# Fitting an antibody to a Streptomyces acyl carrier protein

A glutamate projects from a helix of this Streptomyces acyl carrier protein, and the starting antibody Fv meets it with side chains from both its heavy and light chains. Every structure and every effect on binding described here comes from computation, not experiment.

Target sequence: MNQLTYTDLKALILACRSDLEELFESGDLSDTTFDEIDFDSLSRTELAEKINDSSGKEIPDDIVFEAATPRVLLEKVNAYLTGT

Starting design: VH: DVQLQESGPSLVKPSQTLSLTCSVTGDSITGGYWSWIRKFPGNRLEYMGYVFGPDDIDYNPSLKSRISITRDTSKNQYYLDLNSVTTEDTATYYCANSFRGYWGQGTLVTVSA VL: DIVLTQSPATLSVTPGNSVSLSCRASQSLSYFFHWYQQKSHESPRLLIKYVFIRASGIPSRFSGSGSGTDFTLSINSVETEDFGMYFCQQSGDESPTFGGGTKLEIK

Here is the predicted structure of the unmutated complex.
């Protein structure tokens, strides 16, 4: 069971969208919605695949897609991975 | 395969609490949007709320004052309590994780004196 | 709450013909949008999730499209098994809500 940190998640987001690097350097985006940073369904699909690869587990789509912000995504993914 | 099954009373008197159980097999209820959804006469569906984790629960605002959704992970069951029911709460109640396409068969609950 | 308005309320079709079902949202939505089918005396069945993605086991004659406030379920070459109720659902900013449904019936 591999938990993700915010640093891990940030790296995965930037792997999908390297153009966001300066924005992440300028501040905390934990509560910025994925919609506000233009993460469309294709980008969310890629992110879900990268989270699966990083965690070594097949995480259900709804946990990734229904999370509106990086904070919620991190919390829900980690709750799933740890069974809490 | 994942199966969800509702159980509980089919008749409840006004002002009482409606209590239902969802038994889940084939998947763990730890982590996910394990929900209650009801269908009124006339085919109107209403999302009632979900339990994702011990502190990760969300309720439809219209029900928030009288709804409780809880779980028992050791039994792989989750529960609905709806307080102070009226005849307007007569509906078919589904337990569901609708985003994954999991639905119980539904149980009709009639609220009448 | 986000209101979803489905049209038409009833759609009569001869098997073999294609149809489109409409769902309009009271606010612009992202991809938090889904379609369900419910036949008489059955539970709802997830058809399309996140606007475009067919759920497991759903025939390719079903497809979803749309953005913003306007979303469409398309059924190419309707089969007799397709008759029943269809509901849209949003799972975005507010508590999830459903549309009022479209009844697909044989002409």
């Amino acid at each position: 069971m591999n938990q993700l940190t915010y640093t891990d998640l940030k790296a995965l987001i930037l792997a999908c969208r390297s153009d966001l690097e300066e924005l992440f350097e300028s501040g905390d985006l934990s509560d910025t919605t994925f919609d506000e940073i233009d993460f469309d369904s294709l980008s969310r699909t890629e992110l879900a695949e990268k989270i699966n690869d990083s965690s070594g587990k097949e995480i259900p789509d709804d946990i990734v897609f229904e999370a509106a912000t990086p904070r919620v995504l991190l919390e829900k993914v980690n709750a799933y991975l740890t069974g809490t | 395969d994942v199966q969800l099954q509702e159980s509980g009373p089919s008749l409840v008197k006004p002002s009482q609490t409606l209590s239902l159980t969802c038994s889940v097999t084939g998947d763990s209820i730890t982590g996910g949007y394990w929900s209650w959804i009801r269908k009124f006469p006339g085919n109107r569906l209403e999302y009632m709320g979900y339990v994702f984790g011990p502190d990760d629960i969300d309720y439809n605002p219209s029900l928030k004052s009288r709804i409780s959704i809880t779980r028992d992970t050791s039994k792989n069951q989750y529960y609905l309590d709806l307080n102070s029911v009226t005849t307007e709460d007569t509906a078919t109640y589904y337990c569901a994780n609708s985003f994954r396409g999991y639905w119980g068969q539904g149980t009709l609950v009639t609220v009448s004196a | 709450d986000i209101v979803l308005t489905q049209s038409p309320a009833t759609l009569s079709v001869t098997p073999g013909n294609s149809v489109s079902l409409s769902c309009r949202a009271s606010q612009s939505l992202s991809y938090f949008f889904h379609w369900y089918q419910q036949k008489s005396h059955e539970s709802p069945r997830l058809l399309i999730k996140y606007v475009f993605i067919r759920a497991s086991g759903i025939p390719s004659r079903f497809s979803g499209s749309g953005s913003g406030t306007d979303f469409t379920l398309s059924i190419n070459s309707v089969e007799t098994e397709d008759f029943g109720m269809y509901f849209c659902q949003q799972s975005g900013d507010e508590s999830p809500t459903f549309g009022g449904g479209t009844k697909l019936e044989i002409k």

That glutamate is E66. Target residues carry no prefix, while H: and L: mark the binder's heavy and light chains, each numbered sequentially. Every design is built on the baseline, meaning the best design so far.

## The acidic patch and the edges of the site

Would H:R100Q with L:I53K make a stronger or a weaker candidate for binding? Far stronger, the prediction says. H:R100 forms a salt bridge with D62. Glutamine gives that up, but stays against P60 and hydrogen bonds to Y80. Meanwhile, L:K53 forms a salt bridge with D61, where isoleucine had no lasting contact. Positive charge may be better placed there, though either mutation could drive the gain. Both enter the baseline.

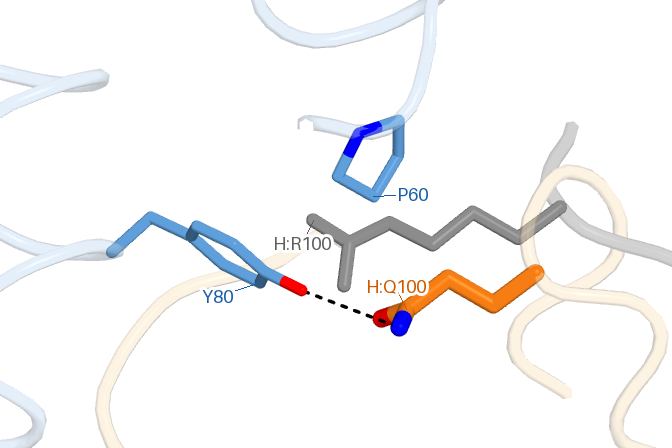
H:R100Q near P60 and Y80, with the old binder laid onto the new pose, the old side chain gray, the new one orange and target residues blue. These views use one predicted model apiece and draw its polar contacts as dashes; the text goes by what most predictions agree on, which may be fewer bonds.

Does H:G31V with L:Y31F outperform the baseline in predicted binding? No, it underperforms. Valine rests against A79, Y80 and G83, a patch that glycine hardly reaches. L:F31 keeps the ring contacts with D40, S41, R44 and F65, but has no hydroxyl for tyrosine's hydrogen bonds to R44 and the F39 backbone. Either mutation could be the costly one.

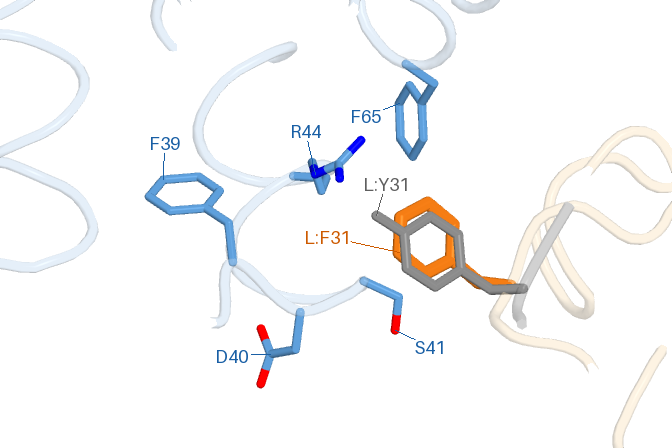
L:Y31F beside F39, D40, S41, R44 and F65.

Do you expect H:G53T with L:P96W to push the modelled affinity up or down? Up. Neither original residue has a steady contact, and the replacements only graze the target, threonine at A79 and T84 and tryptophan at E66. However, H:Y33, H:F99 and L:Y50 all gain packing against E66, so the benefit may be indirect. Both mutations are carried forward.

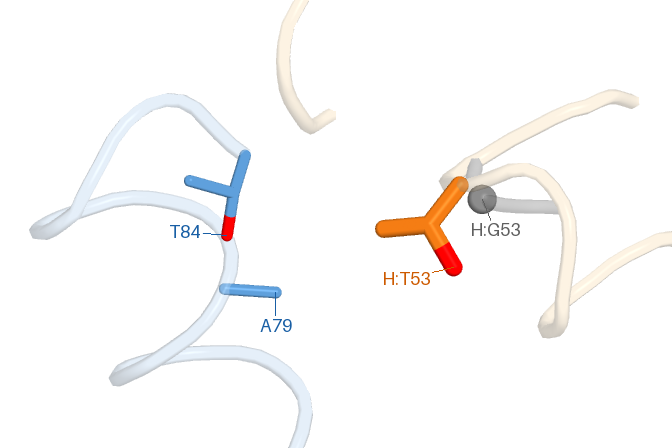
H:G53T near A79 and T84.

How should H:G31V with L:Y31F rank against this updated baseline? Below it, by prediction. Valine again meets A79, Y80 and G83, and phenylalanine again gives up the hydrogen bonds. This time H:T30 also loses G83, H:Y33 loses I63 and H:F52 loses A79, suggesting that valine makes room for itself at its neighbours' expense.

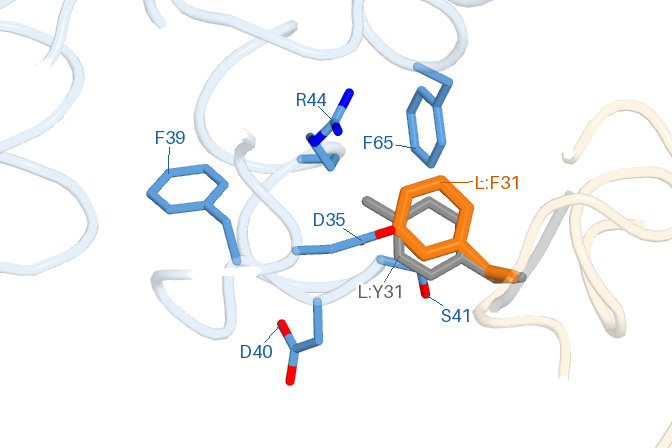
L:Y31F with D35, F39, D40, S41, R44 and F65.

## Around E66

Would L:Y31F with L:F32K be a stronger or a weaker candidate? Stronger, as modelled. L:F31 keeps its packing without the hydrogen bonds. L:K32 lies against E66, as the phenylalanine did, and adds a hydrogen bond to its backbone. That bond may outweigh the lysine's closeness to the positive R44. Both mutations join the baseline, so the tyrosine hydroxyl appears dispensable in this setting.

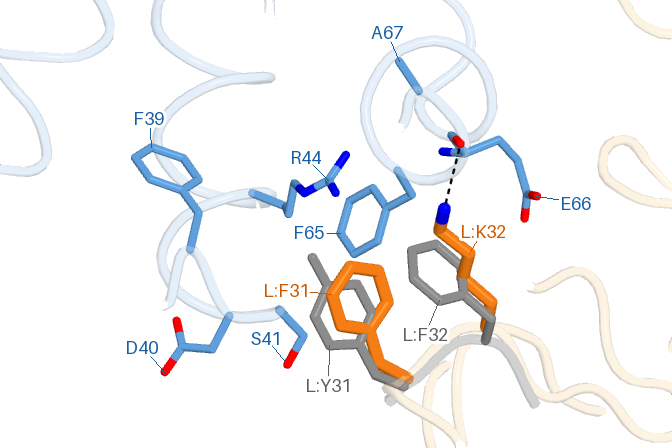
L:Y31F and L:F32K among F39, D40, S41, R44, F65, E66 and A67.

Does H:Q100Y with L:S91A beat the baseline at binding? No, it is predicted to fall far short. Tyrosine loses glutamine's contact with P60 and finds no steady substitute. Alanine lacks the hydroxyl through which L:S91 hydrogen bonds to E66. A carboxylate enclosed in an interface generally needs donors, so that loss is a plausible contributor.

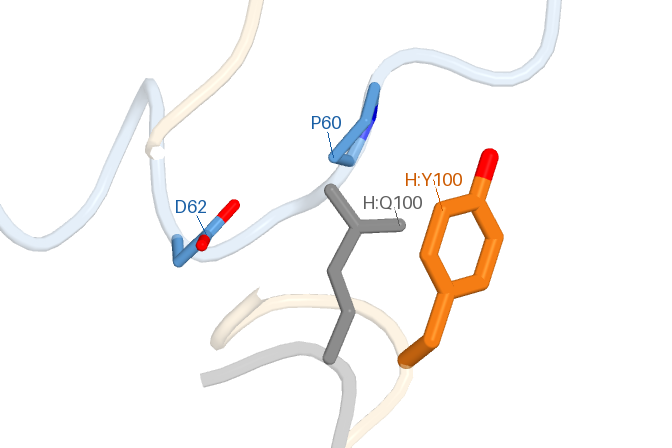
H:Q100Y near P60 and D62.

Which way would you expect H:F99K with L:K49M to move the computed affinity? Sharply down. H:F99 lies against D62 and E66, whereas lysine keeps only D62. Neutral methionine cannot maintain the salt bridge from L:K49 to D61, and L:F31 slips off D40 and S41. A new salt bridge from L:K32 to E66 apparently cannot repay these losses.

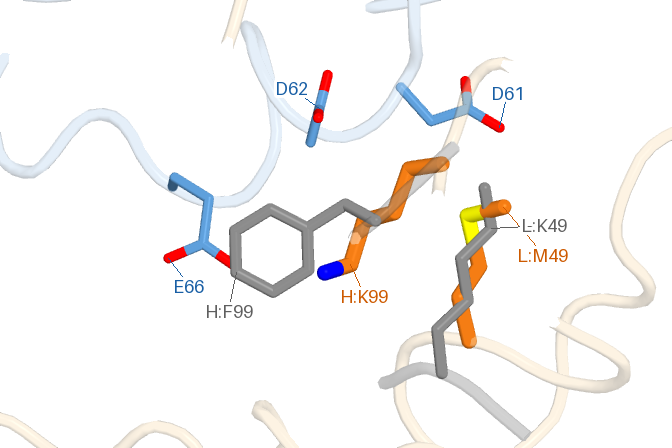
H:F99K and L:K49M with D61, D62 and E66.

Where should H:Y33K with L:S30N rank against the baseline? Far below it in predicted binding. H:Y33 spans D62, E66 and K76, while L:S30 only brushes D35. The mutant cannot be placed reliably on the target, so its contacts are unknown. Losing the broad aromatic surface is a reasonable suspect, but an unproven one.

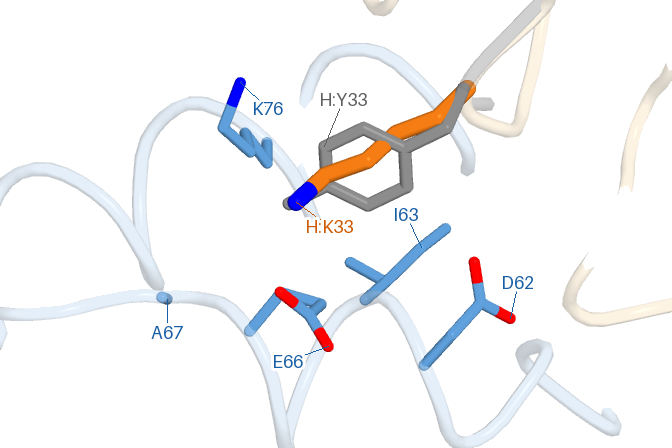
H:Y33K, with the variant laid onto the earlier design's pose, beside D62, I63, E66, A67 and K76.

Would L:F31Y with L:Y50I make a stronger or a weaker binder? Much weaker, the model suggests. L:Y50 covers D62, F65 and E66 and hydrogen bonds to E66, but isoleucine retains only F65. The restored L:Y31 leaves D40 and hydrogen bonds to R44 and the F65 backbone, and L:H34 gains a bond to E66. These additions seem a poor substitute for a tyrosine that supplies both packing and a donor at the centre of the site.

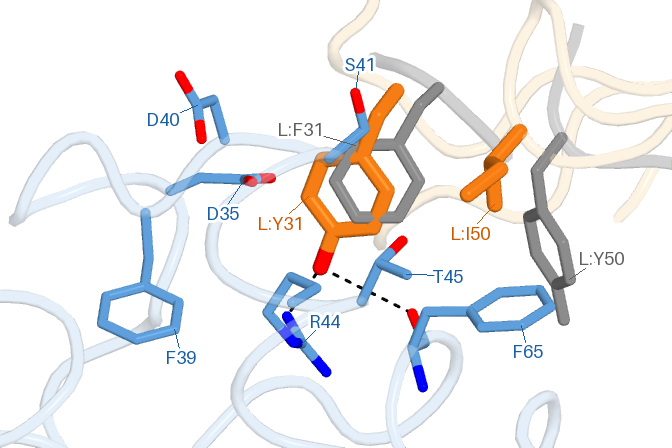
L:F31Y and L:Y50I with D35, F39, D40, S41, R44, T45 and F65.

Does L:R54S with L:S91T outperform the baseline? No, they are predicted to bind alike. Neither residue at L:54 holds a contact with the target, and threonine preserves serine's hydrogen bond to E66. L:91 appears to tolerate an extra methyl group when the hydroxyl remains. The baseline stays as it is.

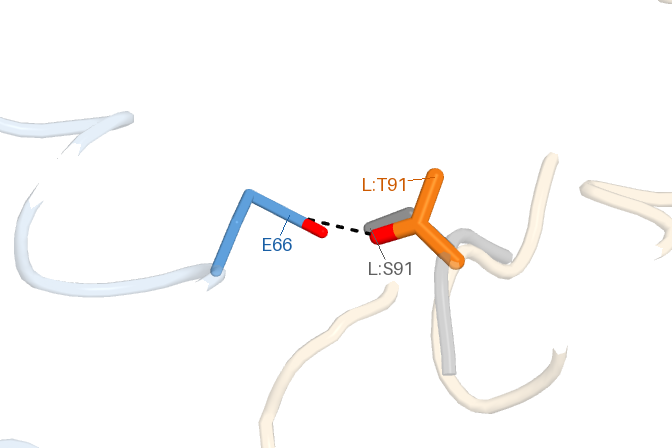
L:S91T beside E66.

In your view, does H:Q100Y with L:K53N raise or lower the predicted affinity? It lowers it greatly. Tyrosine keeps the P60 contact this time. L:K53, which in this baseline lies against F65, becomes a shorter asparagine with no stable contact. That loss may matter, although both designs containing H:Q100Y fare badly, so the tyrosine remains suspect too.

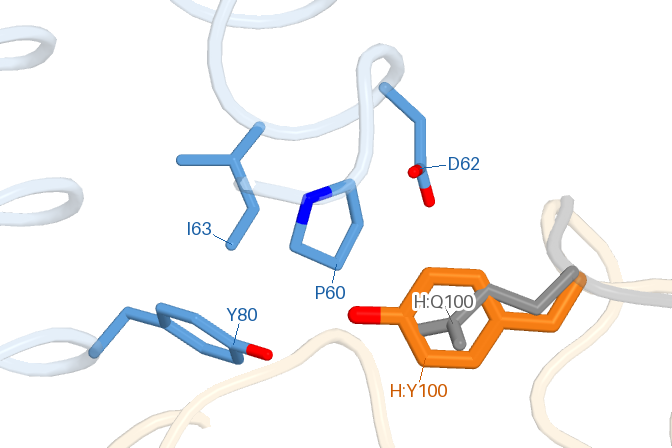
H:Q100Y with P60, D62, I63 and Y80.

How should L:F31Y with L:S91G be ranked? Far below the baseline, as computed. L:Y31 keeps S41 and F65 but loses D40 and R44. Glycine removes the hydrogen bond to E66, and H:F99 also comes off that residue, although L:K32 gains a salt bridge to it. Together with the alanine and threonine designs, this suggests that a hydroxyl at L:91 is valuable.

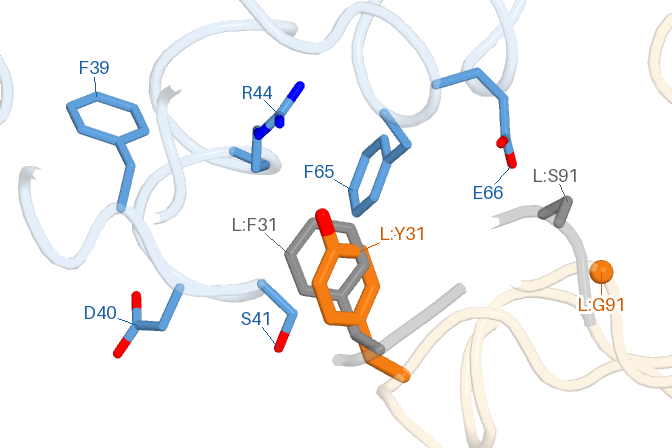
L:F31Y and L:S91G among F39, D40, S41, R44, F65 and E66.

## The heavy chain over K76 and D62

Is H:F52L with H:D56L a stronger or a weaker candidate? Far weaker, by prediction. H:F52 touches I63, K76 and A79, while leucine reaches only K76. At H:56, leucine lies against E75 and K76 but cannot form aspartate's salt bridge with K76. This patch seems to prefer a broad ring and a complementary charge, though their separate contributions are unresolved.

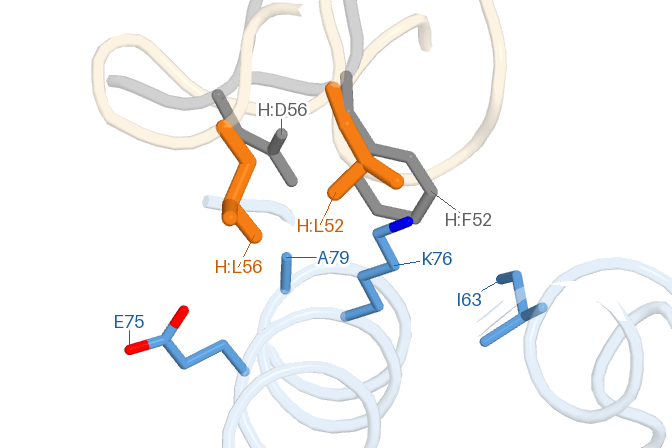
H:F52L and H:D56L with I63, E75, K76 and A79.

Does H:F99N with L:F31I improve on the baseline's modelled binding? No, it does far worse. Asparagine keeps D62 but loses E66, and isoleucine holds R44 while giving up D40, S41 and F65. Both mutations replace a ring with a smaller side chain, and the lost coverage probably explains the drop.

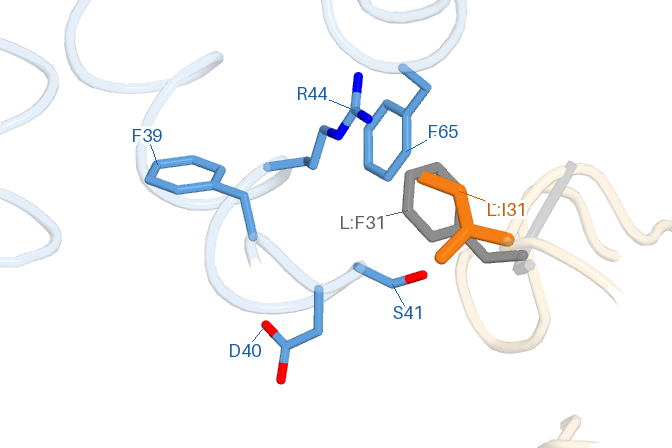
L:F31I beside F39, D40, S41, R44 and F65.

Would you say H:N97Y with H:F99V pushes the expected affinity up or down? Neither, it seems. Valine leaves E66 and scarcely reaches D62. However, H:Y97 packs against and hydrogen bonds to D62, which asparagine only grazed, and H:Q100 trades P60 for hydrogen bonds to D61 and D62. Neighbours may therefore compensate for the ring lost at H:99. The baseline is unchanged.

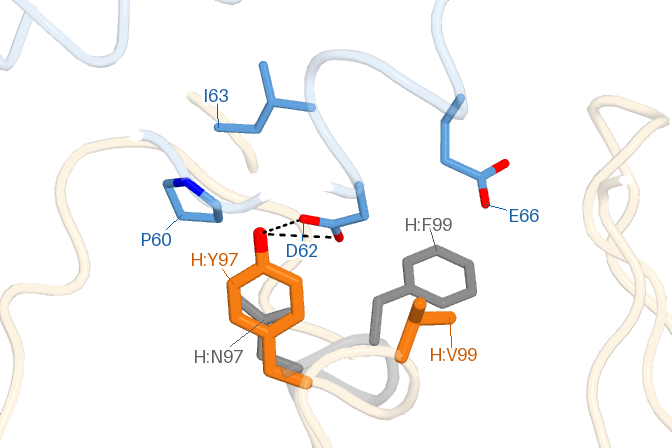
H:N97Y and H:F99V with P60, D62, I63 and E66.

## The interface as a whole

The best design carries H:G53T, H:R100Q, L:Y31F, L:F32K, L:I53K and L:P96W. It has a confidently modelled interface and is predicted to bind far better than the starting design.

Final design: VH: DVQLQESGPSLVKPSQTLSLTCSVTGDSITGGYWSWIRKFPGNRLEYMGYVFTPDDIDYNPSLKSRISITRDTSKNQYYLDLNSVTTEDTATYYCANSFQGYWGQGTLVTVSA VL: DIVLTQSPATLSVTPGNSVSLSCRASQSLSFKFHWYQQKSHESPRLLIKYVFKRASGIPSRFSGSGSGTDFTLSINSVETEDFGMYFCQQSGDESWTFGGGTKLEIK

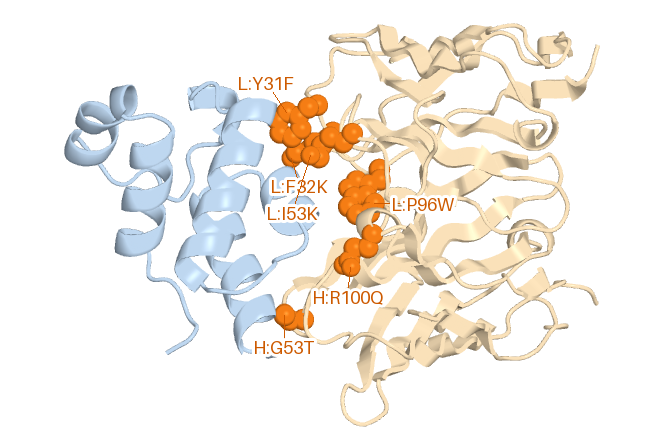
The final complex, with the target pale blue, the binder pale orange and side chains that differ from the start shown as orange spheres.

Because the mutations come in pairs, preferences at single positions are inferences. Around E66, the predictions favor aromatic surfaces combined with hydrogen bond donors: tyrosines at H:33 and L:50, serine or threonine at L:91, and a lysine at L:32 that reaches the target backbone. Over D62 they favor phenylalanine at H:99, although tyrosine at H:97 with valine at H:99 does about as well.

Farther out, they favor lysines at L:49 and L:53 near D61 and F65, glutamine at H:100 by P60, and a ring at L:31 across R44 and F65. At K76, they favor phenylalanine at H:52 together with aspartate at H:56.

The predictions weigh against designs that replace these rings without compensation, strip the hydroxyl from L:91, or exchange the salt bridges of L:K49 and H:D56 for hydrophobic side chains. Designs with valine at H:31 or tyrosine at H:100 also fare poorly, even when those residues touch the target.